Substitutions in a minibinder for a CheY-like protein

The target is a CheY-like chemotaxis protein from Halomonas.

Target sequence: MAMVLLVMKRPGNARVMANALTTGGHTAISASNHEALTVAMAQFGGPCIAIVDVSDFGPADWQMCQTLHRHAVRFIVLCADHEARRGGQALRYGASSLLQKPIKKPVLLGLLSELTGEATAL

Starting binder: SNPENRRPFLVRFRLLGVIFIFRILAETEREARRMAERMFRRFERRVERARRRSGNHNDDPDDVL

Predicted complex (target, then binder):
Amino acid sequence: MAMVLLVMKRPGNARVMANALTTGGHTAISASNHEALTVAMAQFGGPCIAIVDVSDFGPADWQMCQTLHRHAVRFIVLCADHEARRGGQALRYGASSLLQKPIKKPVLLGLLSELTGEATAL
Amino acid sequence: SNPENRRPFLVRFRLLGVIFIFRILAETEREARRMAERMFRRFERRVERARRRSGNHNDDPDDVL
Repeated sequence: MAMVLLVMKRPGNARVMANALTTGGHTAISASNHEALTVAMAQFGGPCIAIVDVSDFGPADWQMCQTLHRHAVRFIVLCADHEARRGGQALRYGASSLLQKPIKKPVLLGLLSELTGEATAL
Repeated sequence: SNPENRRPFLVRFRLLGVIFIFRILAETEREARRMAERMFRRFERRVERARRRSGNHNDDPDDVL
């Protein structure tokens, strides 16, 4: 179970992603701008991970990647373009990994498990 | 070994038609590749578990996010 910050510009995409995460046993809070991100980060109060869909980013939205990096919040970048433009910029801001869209649900859930838990064996 | 001189390396993988890039801090490309390969093997196992839970009978566009 992880606390997930969803940074996405389109509410429909955020809802679909939040559903997938909740079904996977995670908690998600969406943010579509820097102010909302700041509020959401304050709500978790503990370790969280972010999923950042950069395909819809305008110039001001990149500040959210910078904020995540400065607060040591790991983030996964989702990118519909080839990673040469937007993906490269997000990696320069310190993204932990990049996934090229379209993304399959099992792939996303597996990556979250890898990044959040290093599943402690029983 | 010189742990002070770690730099970011980008290591690219492909699984189930999806391209991944992992950002790894290491001294050398060789070290980064070994670290990324260990992470990727664990990641493959987790993806396989997630696939089994979502069913094998429907490699379905509805699973696309």

Every structure and binding outcome here is computed, and none comes from an experiment.

Problem 1. Compared with the starting baseline, does F22G improve predicted binding?

Solution. No, predicted binding declines. On the binder's second strand, F22 rests against target S97 and L111, whereas the glycine candidate cannot be placed reliably. Glycine removes a nonpolar side chain and may loosen the strand.

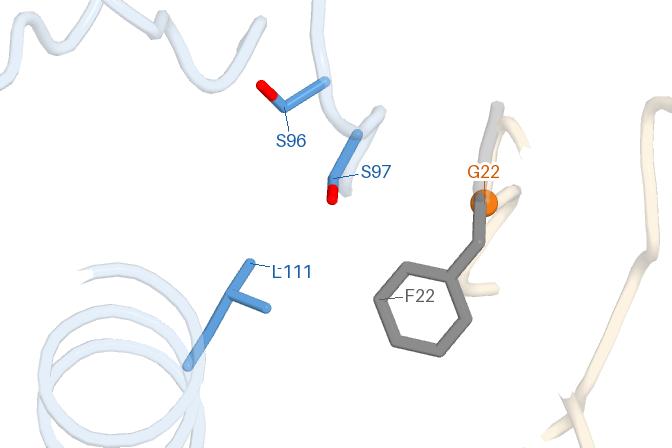
F22G, with the old side chain in gray, the new residue in orange, and target S96, S97 and L111 in blue. These views use one predicted model apiece and draw its polar contacts as dashes; a bond that most other predictions lack is treated as absent in the text.

Problem 2. Does F22L leave predicted binding intact?

Solution. Yes, and the prediction improves, so L22 enters the baseline. Leucine only grazes target S96, S97 and L111. Binder V18 gains target I103, while binder F20 loses target V107. A smaller hydrophobic residue may let the strand settle better.

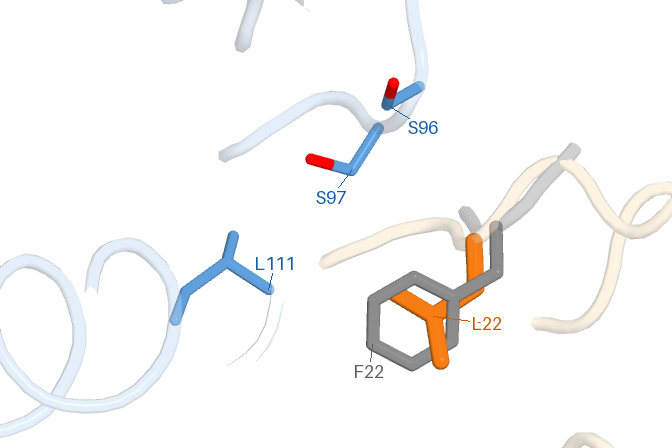
F22L beside target S96, S97 and L111.

Problem 3. Is R12E a gain or a loss for modelled binding?

Solution. Seemingly a loss. R12, on the binder's first strand, has no consistent target contact, yet reversing its charge leaves no dependable pose. The contacts do not explain why.

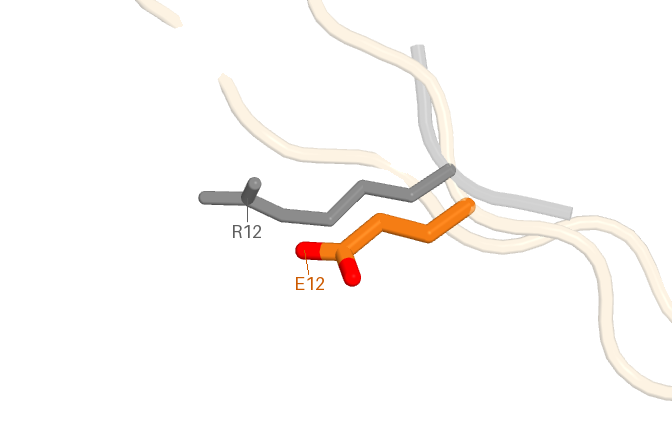
R12E, with no target residue close enough to draw.

Problem 4. How would predicted binding shift with L65Y?

Solution. It would likely weaken. The binder's terminal leucine lies against target M17, A20, I103 and K105. Tyrosine leaves A20 and K105, reaches target M8, N13, L78 and K101, and hydrogen-bonds to target D53. Binder D63 loses its backbone bond to target K105, so rearranging the tail may cost more than the new contacts return.

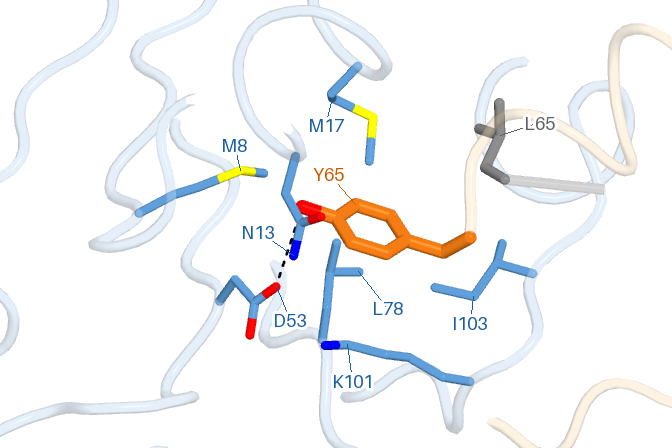
L65Y among target M8, N13, M17, D53, L78, K101 and I103.

Problem 5. Do L15I, R53V and V64T together improve predicted binding?

Solution. No, the prediction worsens. In the baseline, strand residue L15 brushes target V107, helix residue R53 brushes target L122, and tail residue V64 leans on target K104. The candidate's placement is uncertain, and no single substitution can be blamed.

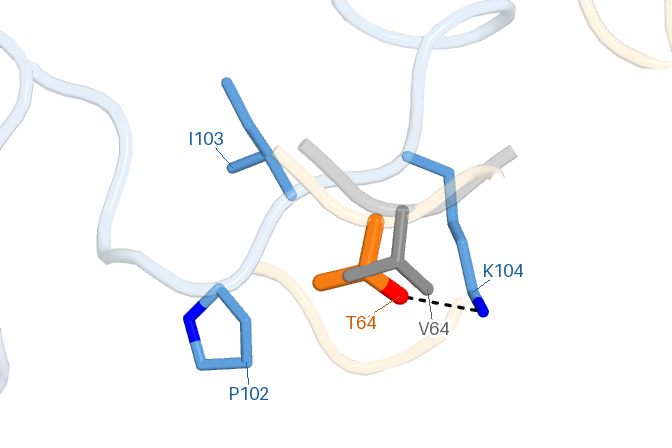
V64T near target P102, I103 and K104.

Problem 6. Does D62L preserve modelled binding?

Solution. Yes, and modelled binding improves greatly, making this the baseline. Aspartate in the binder's tail scarcely reaches target K105. Leucine nestles against target V16, A20 and K105 and forms a backbone hydrogen bond with target I103, probably because this largely nonpolar patch suits a hydrocarbon side chain. Binder P61 and V64 also gain target P102 and N13, respectively.

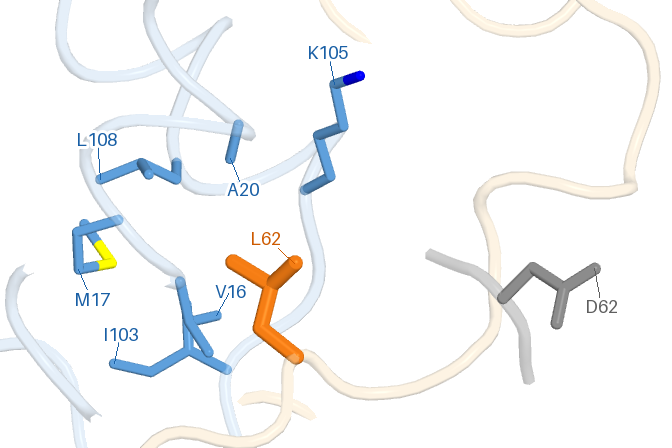
D62L, with the old binder laid onto the new pose, near target V16, M17, A20, I103 and K105.

Problem 7. Is V64L a predicted gain or loss?

Solution. Apparently a loss. Binder V64 contacts target N13, V16, M17 and K101. Leucine shifts toward target A20, I103 and K105 and takes over the backbone bond that binder L62 makes with I103. The two leucines seem to compete for one patch.

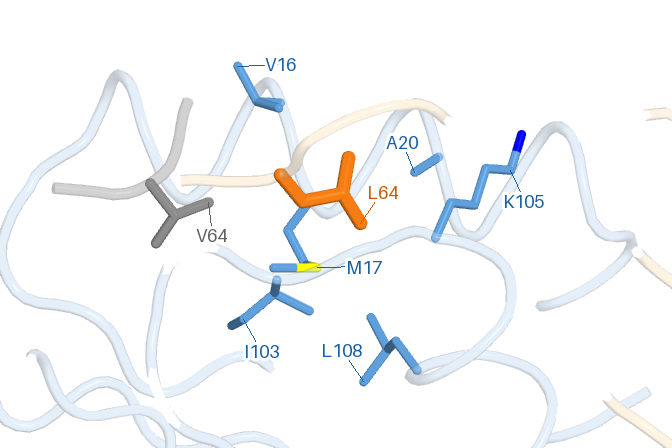
V64L, with the old binder laid onto the new pose, near target M17, A20, I103 and K105.

Problem 8. How would computed binding change if the binder took on F43Q?

Solution. It would probably strengthen, and Q43 joins the baseline. On the binder's helix, phenylalanine covers target V107, G110 and L111. Glutamine still meets G110 and L111 and hydrogen-bonds to the target backbone at V107 and L111. These bonds, impossible for a phenyl ring, may outweigh packing lost elsewhere.

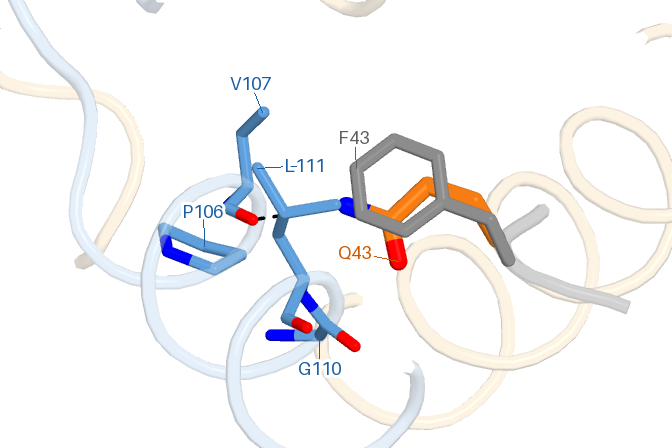
F43Q facing target P106, V107, G110 and L111.

Problem 9. Does L62D improve on the baseline's predicted binding?

Solution. No, predicted binding falls. Aspartate makes a backbone bond with target K105 but gives up leucine's packing against target M17, A20 and K105 and its bond to target I103. This reversal supports a hydrophobic anchor at binder position 62.

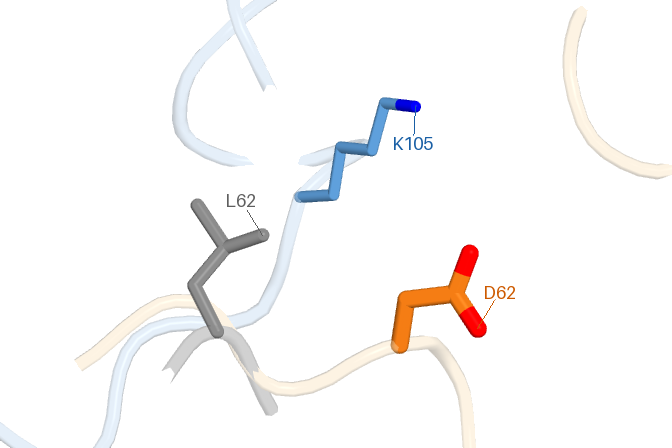
L62D, with the old binder laid onto the new pose, beside target K105.

Problem 10. Does P61A leave predicted binding intact?

Solution. Yes, essentially untouched, and the baseline keeps P61. This tail proline sits against target P102, while alanine only skims target I103 and K104. The proline contact appears dispensable.

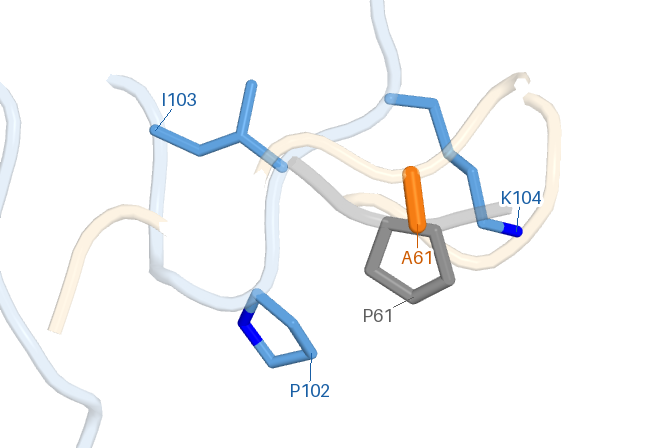
P61A near target P102, I103 and K104.

Problem 11. Are Q43I, A50I and D63Q together a gain or a loss for modelled binding?

Solution. Seemingly a gain, and all three enter the baseline. On the binder's helix, I43 trades glutamine's hydrogen bonds for packing against target E114. I50 reaches target P106 and L109, where alanine has no lasting contact. In the tail, Q63 brushes target N13 and V16 just as aspartate does. Added nonpolar coverage is a plausible cause, but no substitution is tested alone.

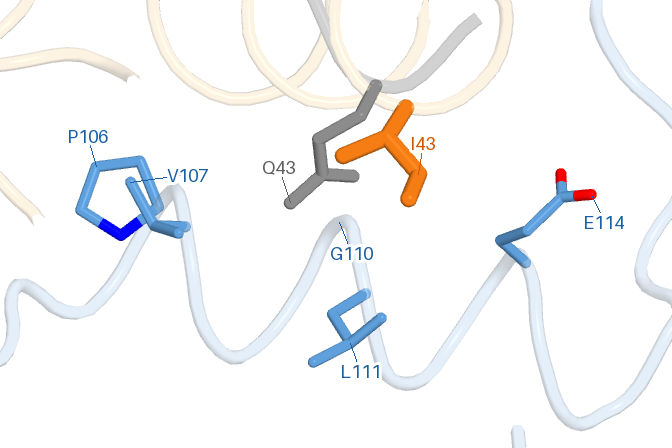
Q43I facing target P106, V107, G110, L111 and E114.

Problem 12. How would L22R shift predicted binding?

Solution. It would likely weaken. Arginine replaces leucine's light contacts with a hydrogen bond to target S97, while neighboring binder R23 loses its bond to the backbone of target L91. A long, charged side chain may fit poorly beside target L111.

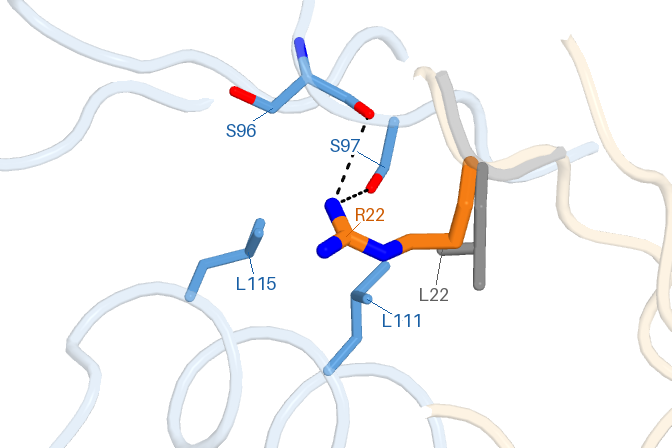
L22R beside target S96, S97, L111 and L115.

Problem 13. Does L10A improve computed binding over the baseline?

Solution. No, computed binding is on a par, and L10 stays. Alanine on the binder's first strand gives up leucine's contact with target L91, which therefore seems to contribute little.

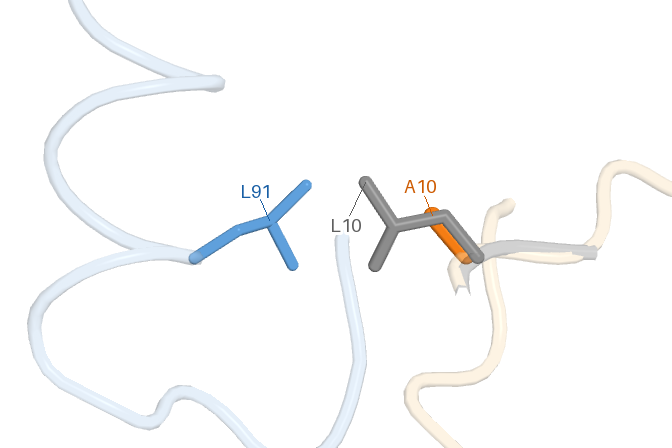
L10A beside target L91.

Problem 14. Do L22R, M39F and R51D together preserve predicted binding?

Solution. No, they severely impair it. Binder R22 again bonds to target S97. On the helix, F39 keeps methionine's contact with target E114 and adds target L111, while D51 nearly loses arginine's contact with target P106. L22R is unfavorable alone, but the further decline cannot be divided between the other two.

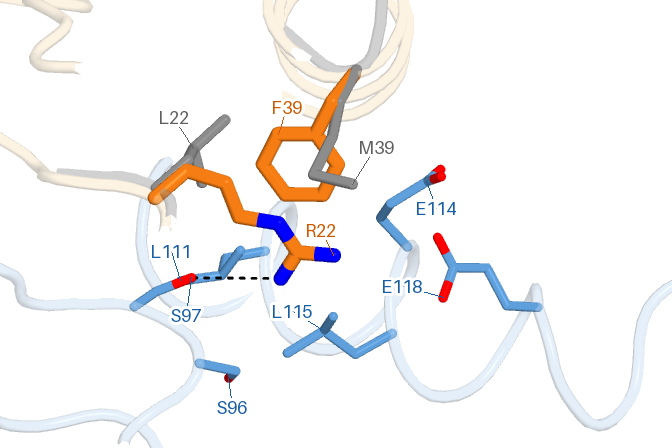
M39F and L22R near target S96, S97, L111, E114, L115 and E118.

Problem 15. Is the combination of I43K, N58F and L65S a predicted gain or loss?

Solution. Seemingly a large loss. In the baseline, I43 meets target E114, loop residue N58 grazes target K105 and P106, and the backbone of L65 bonds to target R10, N13 and K101. The candidate has no trustworthy pose, so its contacts cannot identify the cause.

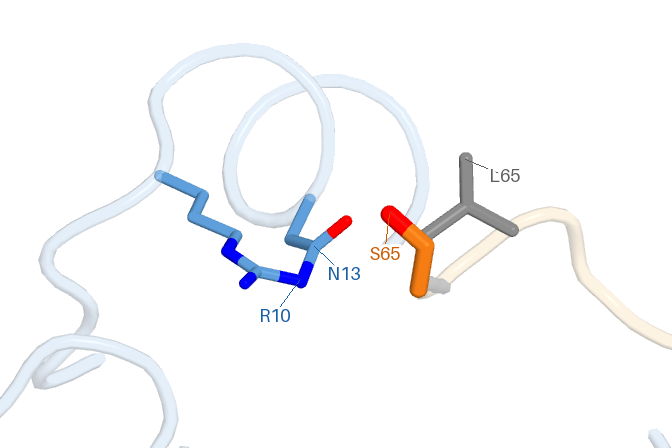
L65S near target R10 and N13.

Problem 16. How would modelled binding respond to L65T?

Solution. It would probably not shift, and the baseline keeps L65. Threonine retains the hydrogen bonds to target R10, N13 and K101. These use the binder's backbone, which may explain why the swap matters little in this arrangement of the tail.

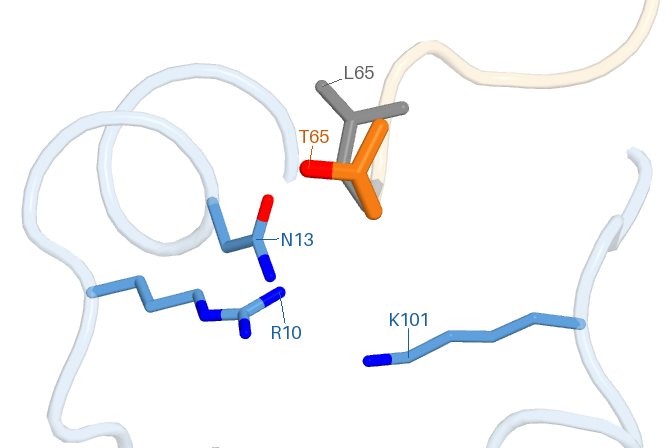
L65T near target R10, N13 and K101.

The best design overall is candidate 11, which differs from the start by F22L, F43I, A50I, D62L and D63Q. Its predicted binding is far better than the start's, and its interface is confidently modelled.

Final binder: SNPENRRPFLVRFRLLGVIFILRILAETEREARRMAERMFRRIERRVERIRRRSGNHNDDPLQVL

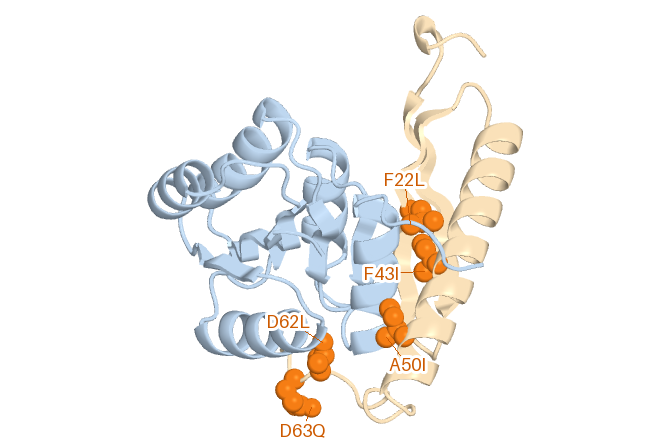
The final complex, with the target in pale blue, the binder in pale orange, and side chains that differ from the start as orange spheres.

The predictions favor a binder that engages this target through a strand, a helix and a tail. On the strand, I19, I21 and R23 pair through their backbones with target Q100, L98 and S96. Binder position 22 does best with a moderately sized hydrophobic residue: leucine outranks phenylalanine, and glycine and arginine are best avoided.

On the helix, the favored design has R42 and R46 forming salt bridges with target E114, and V47, I50 and R51 covering target P106. At binder position 43, glutamine outranks phenylalanine, and isoleucine does better still when accompanied by I50 and Q63.

In the tail, the clearest predicted preference is leucine at 62, against target V16, A20, I103 and K105, with the smaller valine at 64. Alanine at binder position 10 or 61 and threonine at 65 are tolerated. The predictions disfavor leucine at 64 and tyrosine at 65, both of which rearrange the tail's contacts, and also glutamate at 12, even though the original arginine has no steady contact with the target.